This site on the Killer suppression protein asks a binder to satisfy two kinds of chemistry at once. Its largely helical surface mixes leucine, methionine and alanine, which gain from being covered, with glutamine, asparagine, serine and arginine, which need polar partners if they are taken out of water.

Target sequence: MEVLFATRKLQRRLNSMAELRKAYGDPMARKIALRLQQMSAARHLGDLRNLPGRWHELTGDLQDCLACDLAGPYRLIFRPTEESPPRSAGGGLDWSAVDSVTVTDIDDYH

Starting nanobody sequence: QVQLVESGGGLVQPGRSLRLSCAASGYNFFIKIIAWYRQAPGKQRELVASIDLFDITNYADSVKGRFTISRDNGKNTVYLQMNSLKPEDTAVYYCNVINHDYWGQGTQVTVSS

Structure prediction before any mutation:
Amino acid sequence: MEVLFATRKLQRRLNSMAELRKAYGDPMARKIALRLQQMSAARHLGDLRNLPGRWHELTGDLQDCLACDLAGPYRLIFRPTEESPPRSAGGGLDWSAVDSVTVTDIDDYH
Amino acid sequence: QVQLVESGGGLVQPGRSLRLSCAASGYNFFIKIIAWYRQAPGKQRELVASIDLFDITNYADSVKGRFTISRDNGKNTVYLQMNSLKPEDTAVYYCNVINHDYWGQGTQVTVSS
């Protein structure tokens, strides 16, 4: 699926192993690269649901965003690129209908 | 959004070699799993080789030991080195991103005595 980045800085930082290692160190760089590849290779969010990484929707101020696990307490934050993303009958995202995502942040659960 | 263009096909005798090129434009080339496929007339398109961002490769059993996939991130290009070519390798060869539904024109490889 299509993977975009919220800023040019994120795009540059997340577009090579050398830049990843420089920004985040080796253990985090390998995990970030793995997550980006999983996203890119998936046809839609539905393909991610059962992969390693605890892919899940966020709530509250980050409603309609998703996260997956990185190294330690860190997570990759992303959202559907479409501003009004498709909904399931239960009101959450329709994962099988989301085929473009935008990476917005790498943060820590603390 | 990476856009891929195949080149390097041709007519060669059995036992000879060819190198195919897959030139990428756009961004996100790094995170894509790039693969070479081939389609002979009347057959389904088949995966020949793939390479991921960690340079982990996979090959079809019919080409193992003869074909080598490689990547040059500096040139945004993926290569397929095809050695010891056989008539059975005759096909249109395509490069694509894994699970992408759009296909380019491909490059014809013909192995004939």

Numbering runs sequentially along each chain, without an antibody scheme. All structures and binding outcomes here are computed, and none has been checked by experiment.

At the start, the binder's CDR1 lays Phe30 against target residues 15 to 17 and Leu20, while Asn28 hydrogen-bonds to the backbone of target Val3 and Lys32 to target Ser40. CDR2 gathers around target Ala33, Leu34 and Gln37. From CDR3, Asn99 reaches target Ala41 and Arg43.

## Candidate 1: Asp52 to Asn

Computed for Asp52 to Asn in CDR2: weaker binding to the target. The aspartate touches target Gln37 and hydrogen-bonds to it. Asparagine keeps the shape but drops the charge, and this variant cannot be placed reliably on the target, so its contacts are unknown.

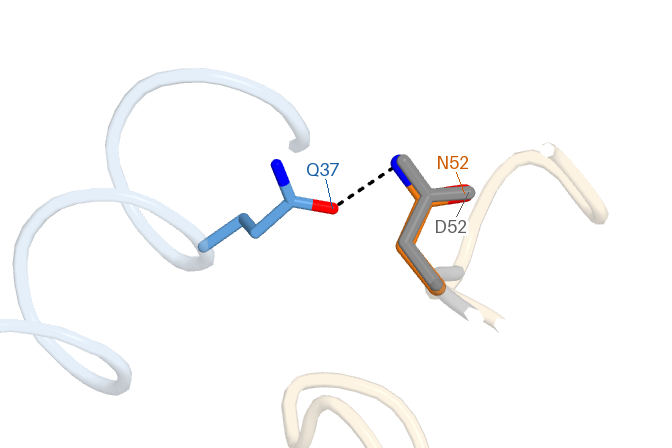
Asp52 to Asn beside target Gln37, with the old side chain gray, the new one orange and the target blue. Only one of the repeated predictions is pictured each time, with dashes for its possible hydrogen bonds; the discussion ignores those that don't recur across predictions.

## Candidate 2: Ile34 to Met

With Ile34 to Met in CDR1, predicted binding gets better. Neither side chain holds a steady target contact, and the hydrogen bonds from binder Lys32 to target Ser40 and binder Asp52 to target Gln37 disappear. The contacts don't explain the gain, though the more flexible methionine may let the loop settle differently. This becomes the running best.

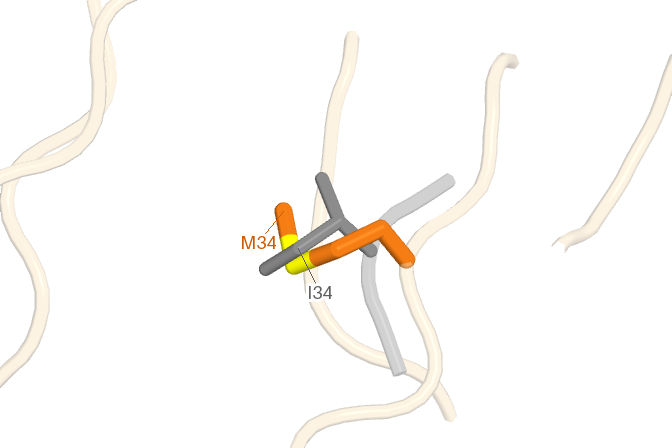
Ile34 to Met, with no target residue near enough to draw.

## Candidate 3: Asn28 to Val

Asn28 to Val in CDR1 is expected to lower affinity sharply. In the running best, the asparagine rests against target Phe5. Valine might seem a natural neighbor for that ring, but the variant finds no dependable pose. The loop may need the polar amide.

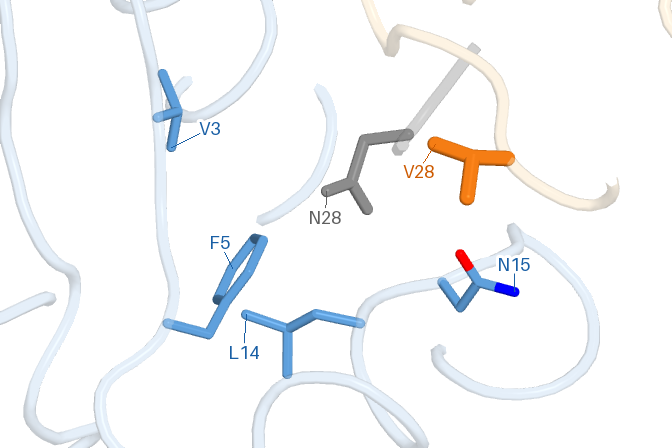
Asn28 to Val, laid onto the earlier design's pose, with target Val3, Phe5, Leu14 and Asn15.

## Candidate 4: Asn28 to Phe

Asn28 to Phe is a large predicted loss for binding. The ring keeps the contact with target Phe5 and adds Gln11, Leu14 and Asn15, with a backbone hydrogen bond to the last. Binder Lys32 also regains its bond to target Ser40. These additions don't account for the loss, but together with valine, the result suggests that position 28 dislikes hydrophobic side chains.

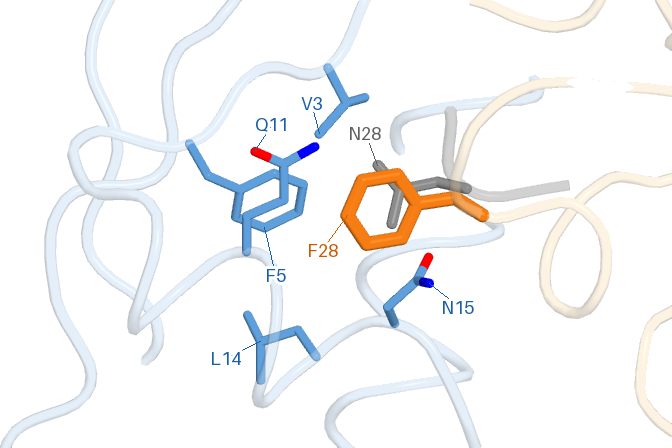
Asn28 to Phe among target Val3, Phe5, Gln11, Leu14 and Asn15.

## Candidate 5: Ile98 to Met

For Ile98 to Met in CDR3, the computation gives weaker binding. Isoleucine only grazes target Ala41, and methionine makes no lasting contact. So little changes at the interface that the cost may lie within the binder, where a β-branched residue can steady the backbone.

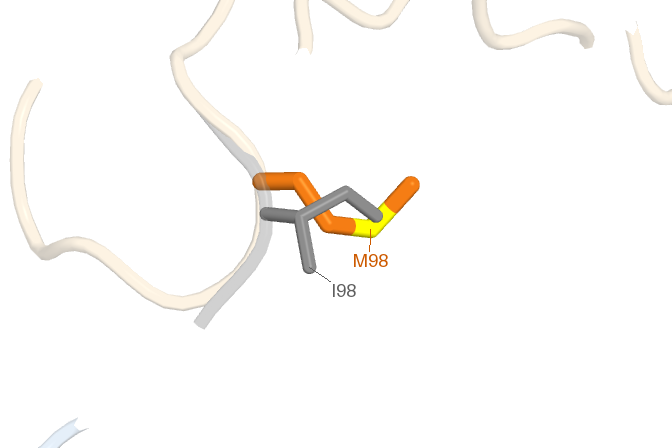
Ile98 to Met, with no target residue within drawing range.

## Candidate 6: Leu53 to Phe

When it comes to Leu53 to Phe in CDR2, modelled binding gets much worse. Leucine lies against target Ala33 and Gln37, and its backbone hydrogen-bonds to Gln37. With phenylalanine no trustworthy pose emerges, perhaps because the ring is too bulky this close to the helix.

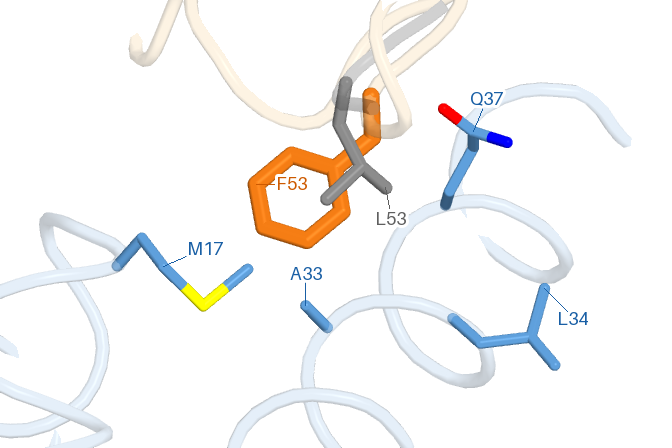
Leu53 to Phe, overlaid on the earlier design's pose, with target Met17, Ala33, Leu34 and Gln37.

## Candidate 7: Asp52 to Asn

Asp52 to Asn, now alongside Met34, is expected to lower affinity. Both side chains merely brush target Gln37, and binder Phe54 picks up a contact with target Ala33. The contacts don't explain the decline, which leaves the lost charge as a plausible cause.

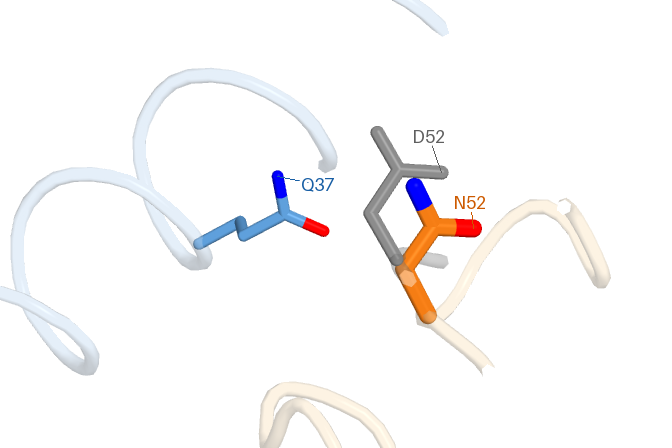
Asp52 to Asn next to target Gln37.

## Candidate 8: Phe54 to Leu

Phe54 to Leu in CDR2 is a heavy loss for predicted binding. In the running best, the ring leans on target Arg30, and aromatic faces generally suit arginine. Leucine is still hydrophobic but has no such face, and the variant's placement becomes uncertain.

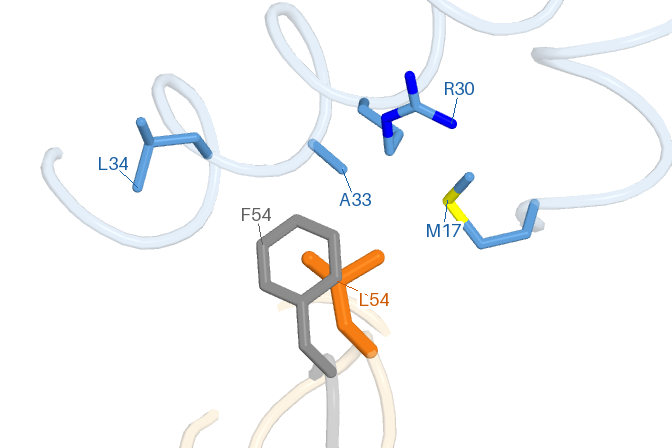
Phe54 to Leu near target Met17, Arg30, Ala33 and Leu34.

## Candidate 9: His100 to Asn

Computed for His100 to Asn in CDR3: essentially unaltered binding. Neither residue engages the target consistently, which fits a position indifferent to this polar exchange. The running best keeps its histidine.

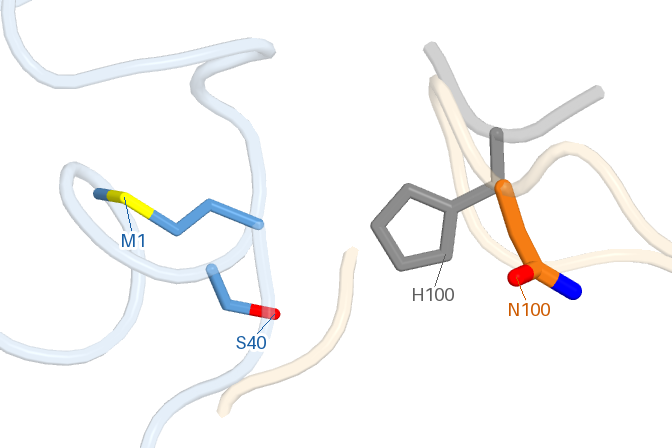
His100 to Asn, shown with target Met1 and Ser40.

## Candidate 10: Phe54 to Ile

With Phe54 to Ile, predicted binding gets much worse. The ring that meets target Arg30 gives way to a branched aliphatic group and, as with leucine, no reliable pose results. Hydrophobicity alone seems insufficient here.

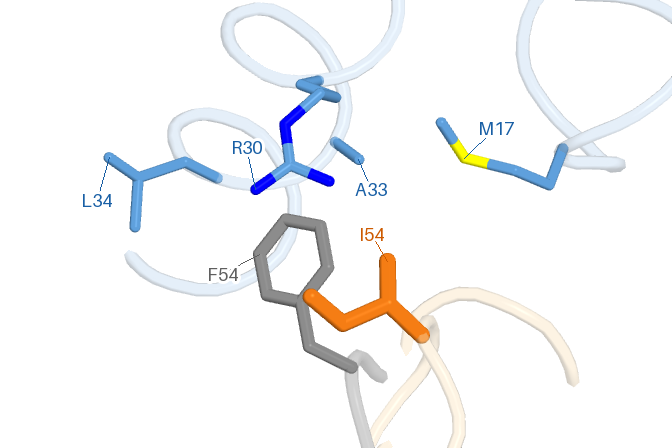
Phe54 to Ile beside target Met17, Arg30, Ala33 and Leu34.

## Candidate 11: Leu53 to Ala

Leu53 to Ala is expected to raise affinity. Alanine gives up leucine's contacts with target Ala33 and Gln37 but keeps the backbone hydrogen bond to Gln37, and binder Phe54 now reaches target Ala33. Since phenylalanine at 53 fares badly, I infer that a small side chain lets the loop sit better against the helix. This is the new running best, carrying Met34 and Ala53.

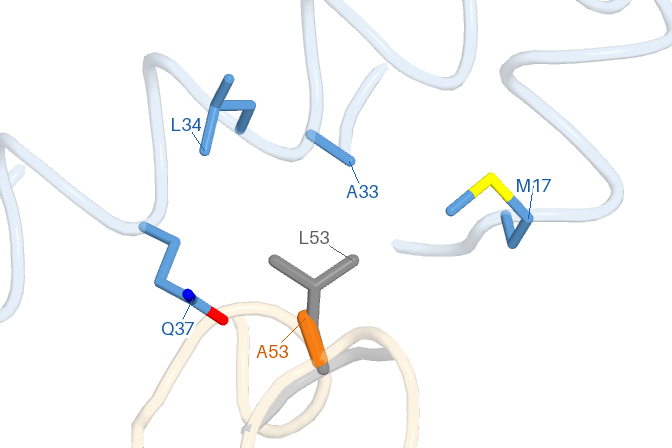
Leu53 to Ala with target Met17, Ala33, Leu34 and Gln37.

## Candidate 12: Lys32 to Ile

Lys32 to Ile in CDR1 is a large computed loss for binding. Lysine only skims target Ser40, yet the isoleucine variant has no convincing pose. So light a contact hardly explains this; the charge or flexibility of lysine may matter in itself.

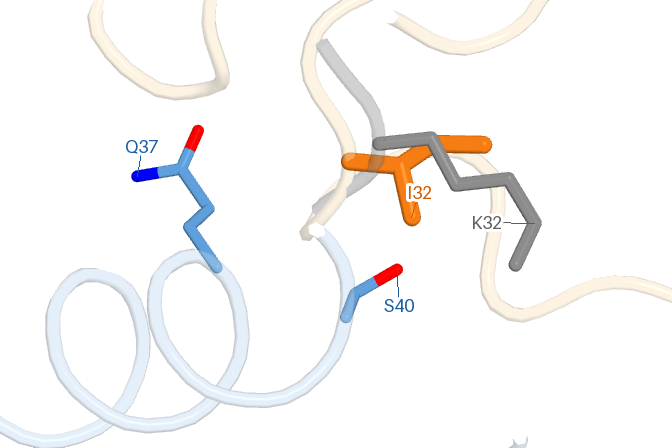
Lys32 to Ile near target Gln37 and Ser40.

## Candidate 13: Asn99 to Phe

The prediction for Asn99 to Phe in CDR3 is far weaker binding. Asparagine hydrogen-bonds to the backbone of target Ala41 and lies against Arg43. The ring cannot make that bond and just brushes Ala41. Binder Phe30 gains a contact with target Ala33, apparently too little to replace the polar anchor.

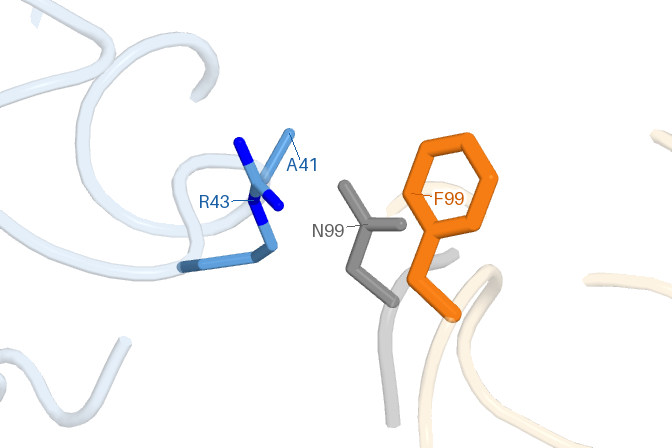
Asn99 to Phe beside target Ala41 and Arg43.

## Candidate 14: Ile98 to Met

As for Ile98 to Met with Ala53 in place, modelled binding gets worse. Once again a faint touch on target Ala41 disappears and methionine offers nothing steady in return. The preference for isoleucine holds in both backgrounds.

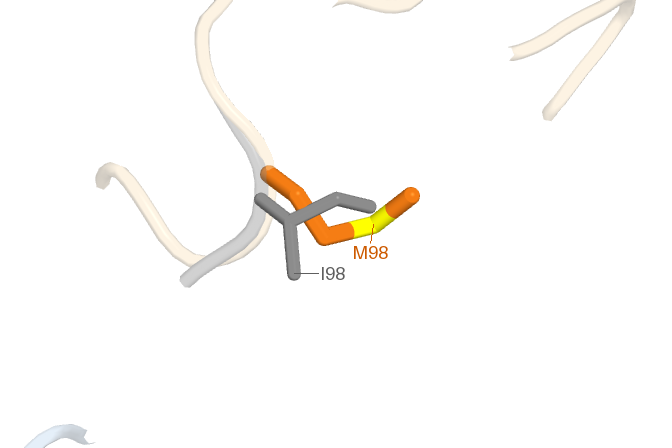
Ile98 to Met, with no target residue close enough to show.

## Candidate 15: Asp52 to Asn

Asp52 to Asn, this time next to Ala53, is expected to lower affinity greatly. Either residue sits against target Gln37, but over in CDR1 the backbone hydrogen bond from binder Asn28 to target Asn15 is lost. Asparagine falls short in every background tried, so the carboxylate may help position the binder as a whole.

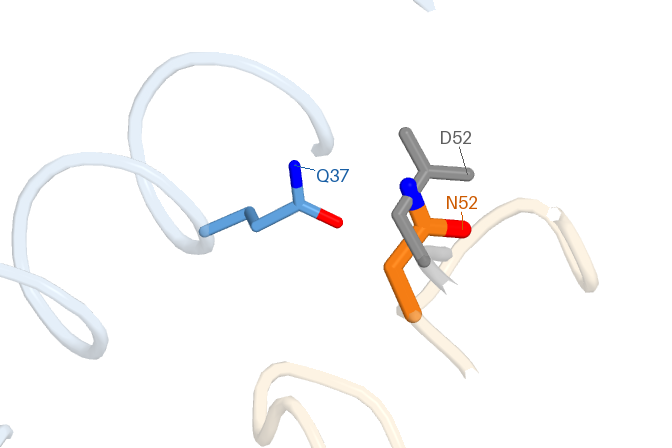
Asp52 to Asn against target Gln37.

## Candidate 16: Ile31 to Thr

Ile31 to Thr in CDR1 is a major predicted loss for binding. Isoleucine makes a hydrophobic contact with target Leu36. Threonine keeps the branching but is smaller and brings a hydroxyl, probably a poor match for leucine, and the variant cannot be positioned with confidence.

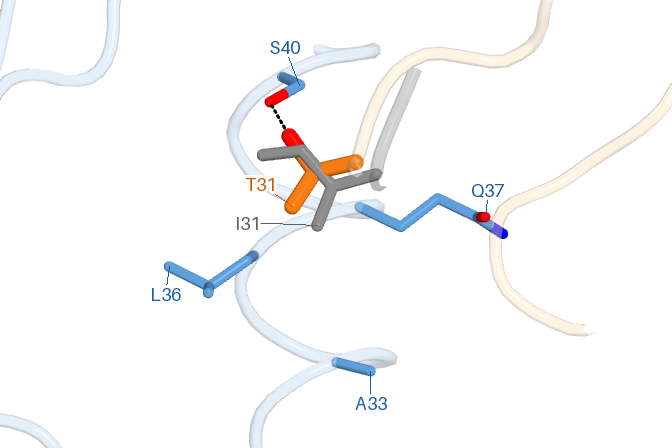
Ile31 to Thr among target Ala33, Leu36, Gln37 and Ser40.

## Candidate 17: Phe54 to Leu

Computed for Phe54 to Leu in the Ala53 background: weaker binding. The ring now covers target Ala33 and Leu34, whereas leucine meets Arg30 instead. Binder Phe30 gains target Ala33, but binder Asn28 loses its backbone bond to target Asn15, and binder Asn99 its contact with target Arg43. The broad ring seems to help keep the whole interface seated.

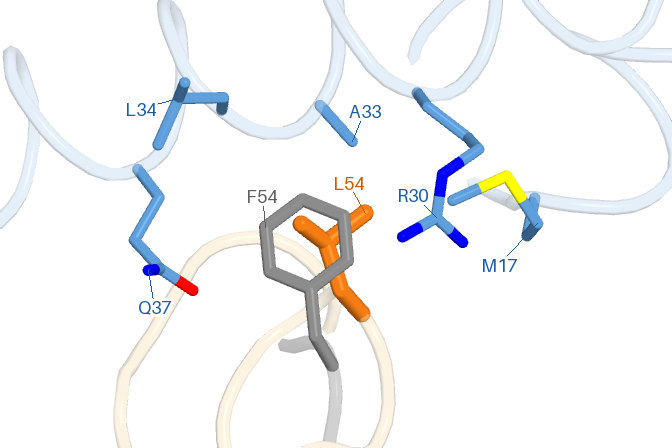
Phe54 to Leu with target Met17, Arg30, Ala33, Leu34 and Gln37.

## What the target wants

The best design overall is candidate 11, which combines Ile34 to Met with Leu53 to Ala. Its predicted binding is far better than the starting nanobody's, and the modelled interface is moderately confident.

Final sequence: QVQLVESGGGLVQPGRSLRLSCAASGYNFFIKIMAWYRQAPGKQRELVASIDAFDITNYADSVKGRFTISRDNGKNTVYLQMNSLKPEDTAVYYCNVINHDYWGQGTQVTVSS

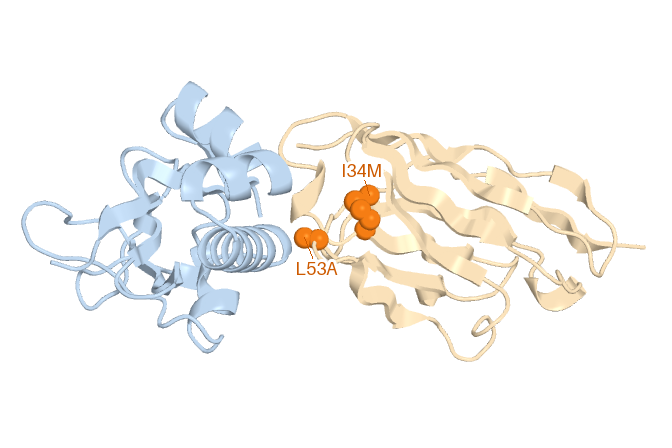
The final complex, target pale blue and binder pale orange, with the side chains that differ from the start as orange spheres.

The predictions favor hydrophobic cover held in place by polar anchors. On the binder, that means isoleucine at 31 against target Leu36 and an aromatic ring at 54 over target Ala33 and Leu34. Binder Phe30 spans target residues 14 to 17 and Leu20, while Tyr27 and Ile33 meet target Gln11 and Gln37 respectively, though none of these is tested by an edit.

For the anchors, the predictions favor asparagine at binder position 28, beside target Phe5 and Asn15, and at 99, bonded to the backbone of target Ala41. Target Gln37 is best met by aspartate at 52 and a small residue at 53, whose backbone supplies the hydrogen bond. Binder Met34, Lys32 and Ile98 are preferred despite little or no direct contact.

The predictions argue against bulk at 53, aliphatic substitutes at 54, threonine at 31, neutralizing 52, and hydrophobic replacements at 28, 32 or 99. Extra contacts alone are a poor guide at this site: phenylalanine at 28 touches more of the target and is predicted to bind much worse, while alanine at 53 touches less and is predicted to bind better.